Swapping antibody side chains against a PTS transporter subunit

The target is the PTS lactose/cellobiose transporter subunit IIA from Ligilactobacillus salivarius.

Target sequence: MEETVTKNKEKNLQLVMSIIVDAGNAKALAVKAIKEAKIGNQDTAQATLRKARDVLTDAHNAQTEMLMQEAQENYDVVTLLTVHSQEHLMTAITYCDLATDFIDIYNKLNKF

Starting antibody Fv, with its heavy chain (HC) and light chain (LC) each numbered sequentially: VH: QVQLQQSGPELEKPGASVKISCKASGYSSISLRINWVKQSHGKSLEWIGLIKINSGKTSYNQKFRGKATLTVDKSSSTAYMDLLSLTSEDSAVYFCARQNVLTGSLDYWGSGTPVTVSS VL: DIELTQSPAIMSASPGEKVTMTCSASSSVDDYHWYQQKSGTSPKRWIYDASTLASGVPGRFSGSGSGNSYSLTISSVEAEDDATYYCQQSGSLPSTFGSGTKVEIK

Co-folded model of the target and the binder:
Amino acid sequence: MEETVTKNKEKNLQLVMSIIVDAGNAKALAVKAIKEAKIGNQDTAQATLRKARDVLTDAHNAQTEMLMQEAQENYDVVTLLTVHSQEHLMTAITYCDLATDFIDIYNKLNKF
Amino acid sequence: QVQLQQSGPELEKPGASVKISCKASGYSSISLRINWVKQSHGKSLEWIGLIKINSGKTSYNQKFRGKATLTVDKSSSTAYMDLLSLTSEDSAVYFCARQNVLTGSLDYWGSGTPVTVSS
Amino acid sequence: DIELTQSPAIMSASPGEKVTMTCSASSSVDDYHWYQQKSGTSPKRWIYDASTLASGVPGRFSGSGSGNSYSLTISSVEAEDDATYYCQQSGSLPSTFGSGTKVEIK
């Protein structure tokens, strides 16, 4: 009983940490993609944004696993770290979506 | 800090199969992208493919489809490569390496697993 | 596949000399890296993103280039630089490596 609870806590911590890491990397890649577009490297910017979205998928997979546990009534205690992971994921999603528009804007500006 | 521990040297006959392991240890091992690289006769390096530890998703160099199979045991953070239908041309040192997600570079390398195929 | 052509295949240098090696891609790719490998050891990341030195790499090393042509320069070689240097592109699948430049220090 106590060993099973400890394994679930370790698994959930690993999921939470993987969300933070993957979301952070996705944001960093999206920033890099925008930077490349700013200096006129449109093809590199698009390739880097695709890498960012691939990494973001890994964070989504970890969140999906946590949601599946709740659907099976395997609830865990919400911690500050859990909330922090969701904040990272939400900001990464938004940043990647906005990066598409920023790249388009820089593309138009560089043609002037 | 991530460390990659590879299994030891293998000596096999033509037509056999071999399974090479690469165990990741360290704080961030659950988000690893493990790449496999073949080095023939201490010279040329060839990218075989990669596997994501979290999901088991793979990407292969077409040259190695049907020769190499990449798998993962997520609970032990261990990546595996199976080499099938061995020939003398599969004799090489096989490395696993972590791909840095931000740069795409291979920033940590295992020590390598020598595979020798002889009759 | 993007072919990486390294030149020269082998070079000799005396301590203190400046050496430069090149890596040419068959088509333009931006994600270029360099690895140092000493005999009997694993490769080590040496330069990534064309010009950024990996941790612990001496300042006498530099990387430069863009488009299809990249170079690694050692401003003043030392005996410990005796190794083979490989370039890699990671921008297009499959990832590919150059054939290596062996630097022999006399």

All structures and outcomes here are computed predictions, and none has been tested experimentally.

The first design carries LC D30N/D49N, in CDR-L1 and CDR-L2, and its predicted effect on binding is about neutral. Each swap turns an acid into an uncharged amide. LC Asp30 hydrogen-bonds to target Thr44 and rests against it, whereas Asn30 only grazes it. LC position 49 brushes target Lys32 either way. These acids appear to contribute little, and the starting design remains the baseline.

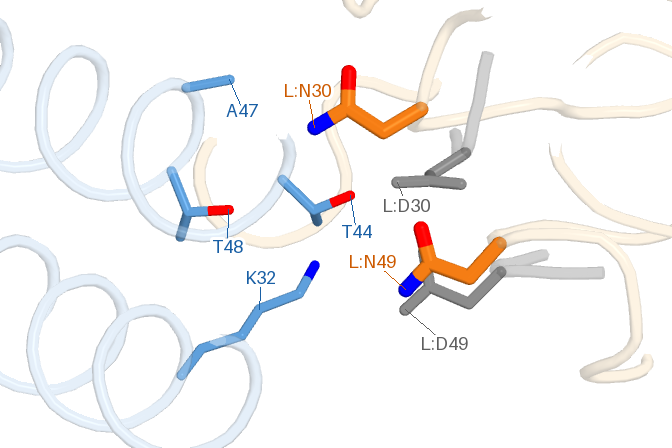
LC D30N/D49N is shown with target Lys32, Thr44, Ala47 and Thr48, with old side chains gray, new ones orange and target residues blue. The close-ups each come from a single predicted structure, whose polar contacts are dashed; the text counts only contacts that most of the models share.

Next comes HC L102A, in CDR-H3, and predicted affinity worsens sharply. HC Leu102 lies against target Asn25 and Leu29, but with alanine there the binder cannot be placed reliably. A lone methyl group probably cannot cover the helix surface that leucine reaches, so leucine stays.

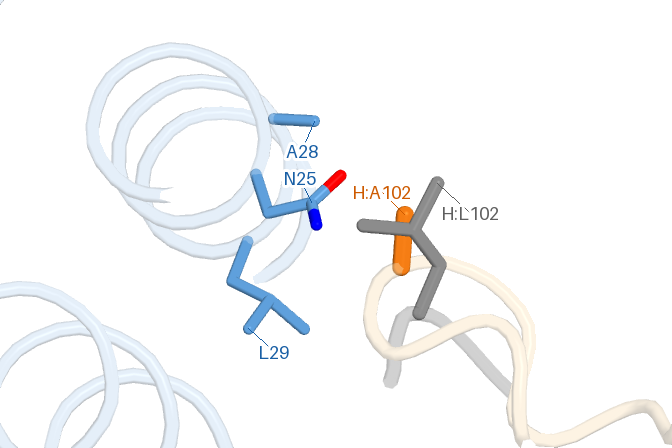
HC L102A is shown with target Asn25, Ala28 and Leu29.

After LC D31K, in CDR-L1, the binder is expected to bind far more loosely. LC Asp31 forms a salt bridge with target Lys51, and the lysine design yields no trustworthy binding geometry. The likely cause is that reversing the charge turns an attraction into a repulsion. The swap is dropped.

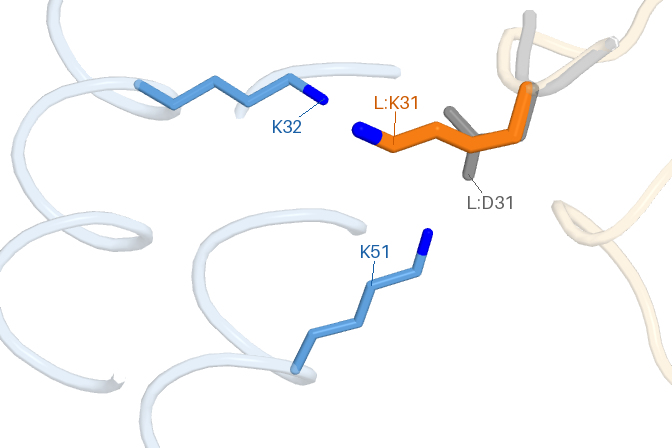
LC D31K is laid onto the baseline pose beside target Lys32 and Lys51.

Computationally, the binder carrying LC D49Q binds comparably to the baseline. Glutamine, like the original aspartate, only skims target Lys32. Together with the earlier asparagine design, this suggests that the charge at this CDR-L2 position is too peripheral to matter much. The baseline keeps its aspartate.

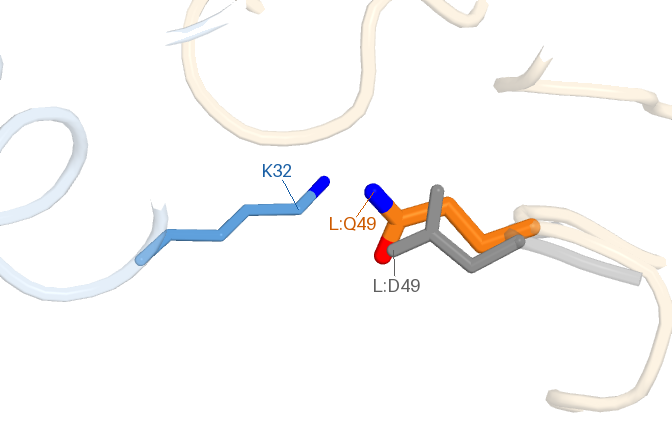
LC D49Q is shown with target Lys32.

Under HC L102F, predicted affinity holds about steady. Phenylalanine keeps leucine's contacts with target Asn25 and Leu29, reaches Ala28, and adds a backbone hydrogen bond with Lys51. The site seems to accept either large hydrophobic side chain, but the extra contacts bring no clear gain, and HC Leu102 is retained.

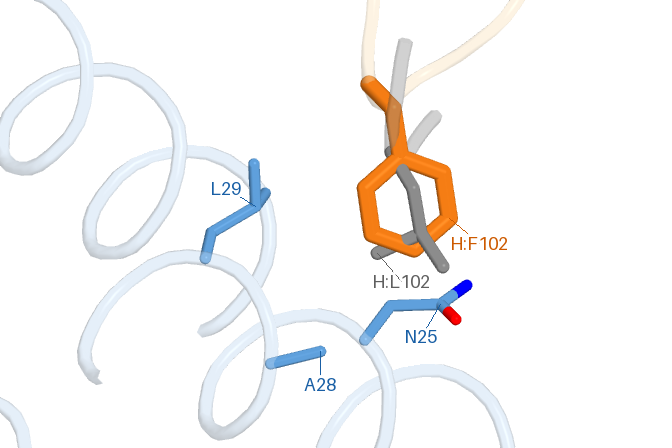
HC L102F appears beside target Asn25, Ala28 and Leu29.

For HC Q99Y, in CDR-H3, the predicted effect on binding is favorable. HC Gln99 has no lasting contact with the target, and tyrosine only just reaches target Lys51. So light a touch does not explain the gain, although the ring might help support the loop. HC Tyr99 joins the baseline.

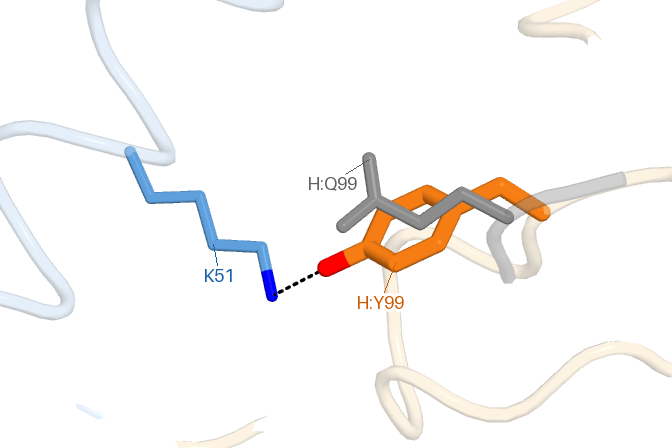
HC Q99Y is shown with target Lys51.

The next design pairs HC S31K/R33K, both in CDR-H1, and modelled affinity worsens greatly. In the baseline, HC Ser31 hydrogen-bonds to target Asp22, while HC Arg33 forms salt bridges with target Asp54 and Asp58. With both lysines, no dependable complex emerges. Positive charge facing acids is apparently not enough: lysine may be too long to replace serine, and it lacks arginine's broad, flat hydrogen-bonding group. Either swap could be responsible, and neither is kept.

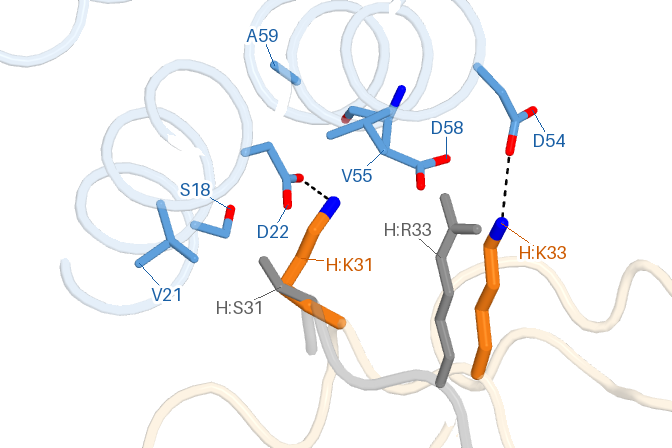
HC S31K/R33K is shown with target residues including Asp22, Asp54 and Asp58.

After HC G104D, in CDR-H3, the binder is predicted to bind more tightly. Glycine has no side chain and makes no persistent target contact here, whereas aspartate forms a salt bridge with target Lys51. The gain plausibly comes from giving that lysine an oppositely charged partner on a loop already seated against the target. The baseline now carries HC Q99Y/G104D.

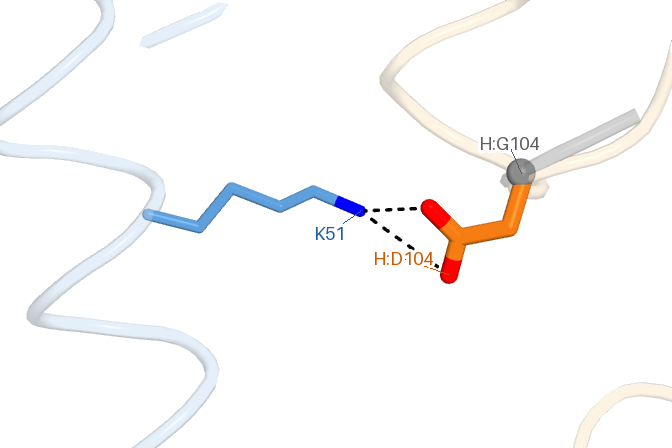
HC G104D appears beside target Lys51.

Computationally, the binder carrying HC S31Y/LC D31K binds much less favorably than the baseline. HC Tyr31 leans on target Ser18 and Val21 but gives up serine's hydrogen bond to Asp22, and neighboring HC Ile30 loses its contact with target Ser18. LC Asp31 no longer has a steady target partner in this baseline, and its replacement puts a positive charge near target Lys51. Both changes offer possible explanations, which this design cannot separate. The pair is discarded.

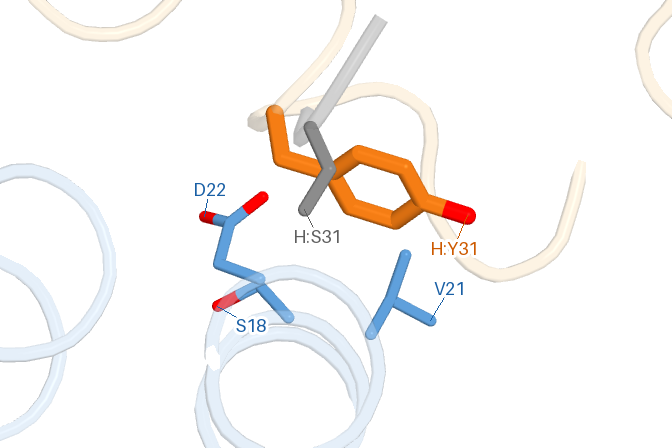
The HC S31Y swap is shown with target Ser18, Val21 and Asp22.

Under HC S31Y alone, predicted affinity falls steeply. The serine that hydrogen-bonds to target Asp22 is gone, and the binder's placement becomes uncertain. Tyrosine is thus enough to cause a large loss without the LC swap, perhaps because its ring is too bulky for a spot so close to the target helix. HC Ser31 stays.

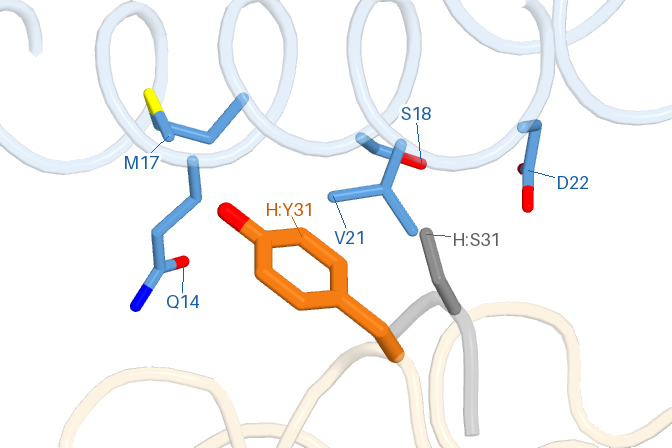
HC S31Y is shown with target Gln14, Met17, Ser18, Val21 and Asp22.

For HC I30L/D104W, spanning CDR-H1 and CDR-H3, the predicted effect on binding is strongly unfavorable. HC Leu30 keeps isoleucine's contact with target Gln14 but not with Ser18. HC Trp104 spreads over target Leu29, Thr48 and Lys51, at the cost of the salt bridge. Nearby, HC Val101 gains contact with target Val55 but loses a backbone hydrogen bond with Lys51, and LC Asp30 picks up a hydrogen bond to target Thr44. The added packing may be a poor trade for the polar bonds to Lys51, though neither swap is isolated. The baseline stands.

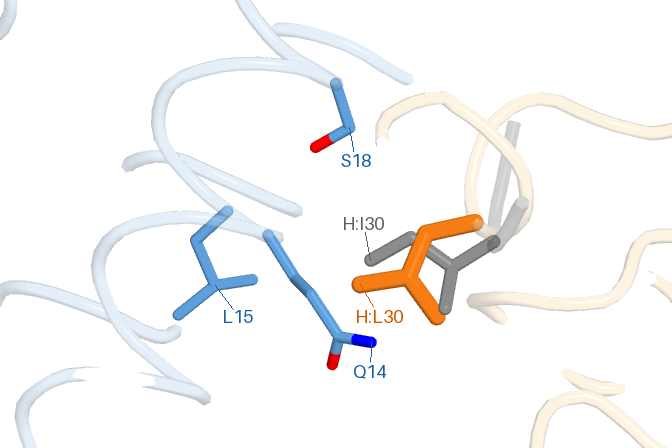
The HC I30L swap is shown with target Gln14, Leu15 and Ser18.

Next is HC S31V/D104Y, and computed affinity is far worse. Valine cannot supply serine's side-chain hydrogen bond to target Asp22, and tyrosine has no charge to pair with target Lys51. The design has no reliable bound structure, so blaming either missing interaction is an inference. Both swaps are set aside.

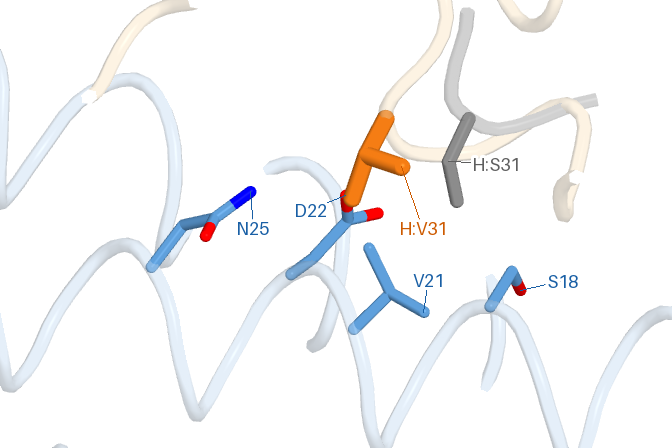
HC S31V is laid onto the baseline pose beside target Ser18, Val21, Asp22 and Asn25.

After HC D104E, the binder is expected to bind more loosely. Glutamate preserves the salt bridge with target Lys51 and also lies against that residue, yet the backbone hydrogen bond between HC Val101 and target Lys51 disappears. The extra methylene may shift the lysine or the loop, which suggests that length matters here along with charge. HC Asp104 is kept.

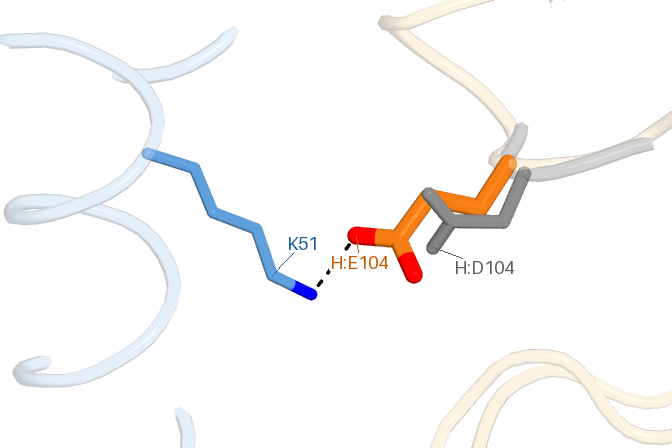
HC D104E is shown with target Lys51.

Computationally, the binder carrying HC S29L, in CDR-H1, binds less favorably than the baseline. HC Ser29 only grazes target Gln14, while Leu29 makes a backbone hydrogen bond with it, and HC Ser28 settles against target Val21. These added contacts do not account for the loss. The serine remains.

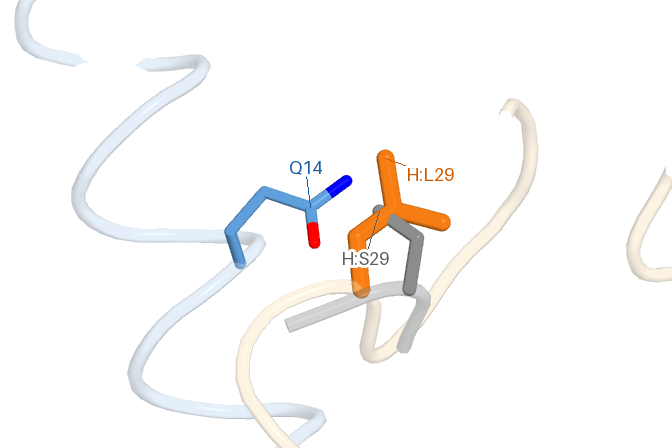
HC S29L appears beside target Gln14.

Under HC S28Y/V101S, predicted affinity drops a long way. In CDR-H1, Tyr28 replaces serine's faint touch on target Val21 with fuller packing against Met17 and Val21. In CDR-H3, Val101 rests on target Asn25 and shares a backbone hydrogen bond with Lys51, whereas Ser101 merely brushes Asn25, Leu29 and Val55. HC Asp104 gains packing against target Lys51, and HC Ile30 loses it against target Ser18. A looser CDR-H3 may outweigh the new aromatic contact, but the tyrosine could also be at fault. Neither swap is carried forward.

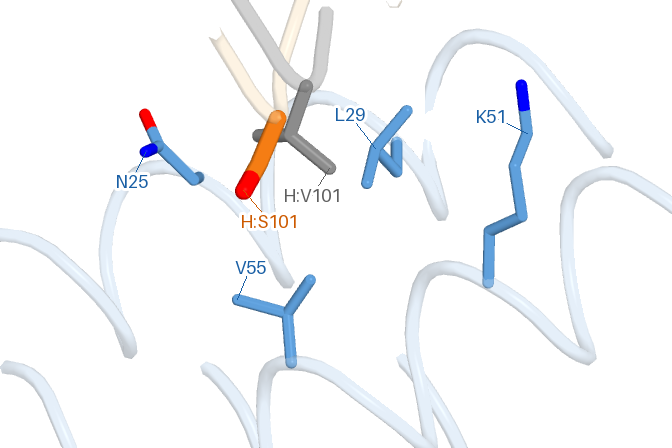
The HC V101S swap is shown with target Asn25, Leu29, Lys51 and Val55.

For HC L102N, the predicted effect on binding is unfavorable. In this baseline, HC Leu102 covers target Asn25, Ala28 and Leu29 and shares a backbone hydrogen bond with Lys32. Asparagine keeps that bond and adds one to target Asn25, but the packing is lost. Since the two side chains are similar in size, the site seems to favor a nonpolar surface as well as bulk. Leucine stays.

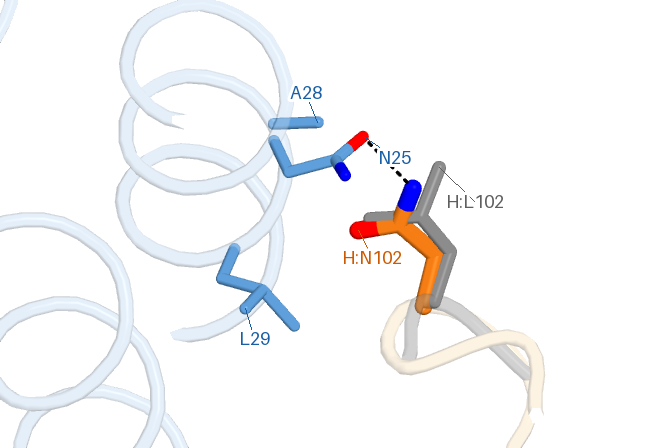
HC L102N is shown with target Asn25, Ala28 and Leu29.

The next design carries HC I30L/LC D31K, and modelled affinity improves. HC Leu30 again keeps isoleucine's contact with target Gln14 and gives up Ser18. LC Lys31 replaces an aspartate that has no lasting target contact, and it sits near the like charges of target Lys32 and Lys51. These contacts do not explain the improvement, and neither swap can take the credit alone. LC D31K may be tolerated now because HC Asp104 has taken over as the partner of target Lys51. The result also hints that tryptophan is the main problem in HC I30L/D104W. Both HC Leu30 and LC Lys31 enter the baseline.

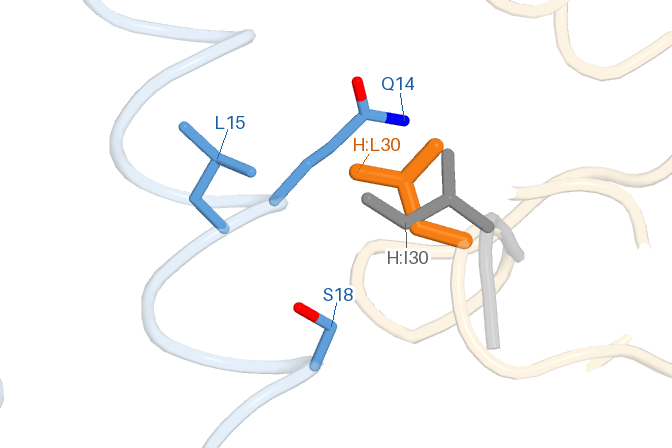
The HC I30L swap appears beside target Gln14, Leu15 and Ser18.

The best design overall combines HC I30L/Q99Y/G104D with LC D31K. It is predicted to bind far better than the starting design, and its interface is modelled with moderate confidence.

Final sequence: VH: QVQLQQSGPELEKPGASVKISCKASGYSSLSLRINWVKQSHGKSLEWIGLIKINSGKTSYNQKFRGKATLTVDKSSSTAYMDLLSLTSEDSAVYFCARYNVLTDSLDYWGSGTPVTVSS VL: DIELTQSPAIMSASPGEKVTMTCSASSSVDKYHWYQQKSGTSPKRWIYDASTLASGVPGRFSGSGSGNSYSLTISSVEAEDDATYYCQQSGSLPSTFGSGTKVEIK

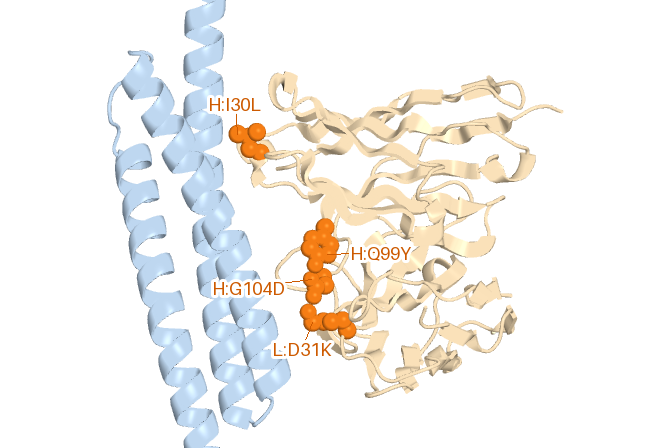
The final complex is shown with the target pale blue, the binder pale orange and the side chains that differ from the start as orange spheres.

The predictions favor a binder that holds this target's helices mainly through the HC. In CDR-H3, they favor a large hydrophobic side chain at HC 102, leucine or phenylalanine, over target Asn25, Ala28 and Leu29, with HC Val101 beside it. HC 104 does best with a short acid facing target Lys51, and tyrosine helps at HC 99 for reasons the contacts leave open. In CDR-H1, they favor a small hydrogen-bond donor at HC 31 for target Asp22 and an aliphatic side chain at HC 30 against target Gln14. The best design also keeps HC Tyr27 on target Leu13 and Met17, HC Arg33 and Lys52 paired with target Asp58, and framework HC Lys74 paired with target Glu65, although none of these is swapped on its own.

The predictions argue against a tiny or polar residue at HC 102, tyrosine at HC 31, leucine at HC 29 and a longer acid at HC 104. Aromatics at HC 104 also fare poorly, though they appear only in paired swaps. Above all, the predictions suggest keeping an acidic partner for target Lys51: lysine at LC 31 is costly in the starting design, yet belongs to the best one, where HC Asp104 supplies that partner.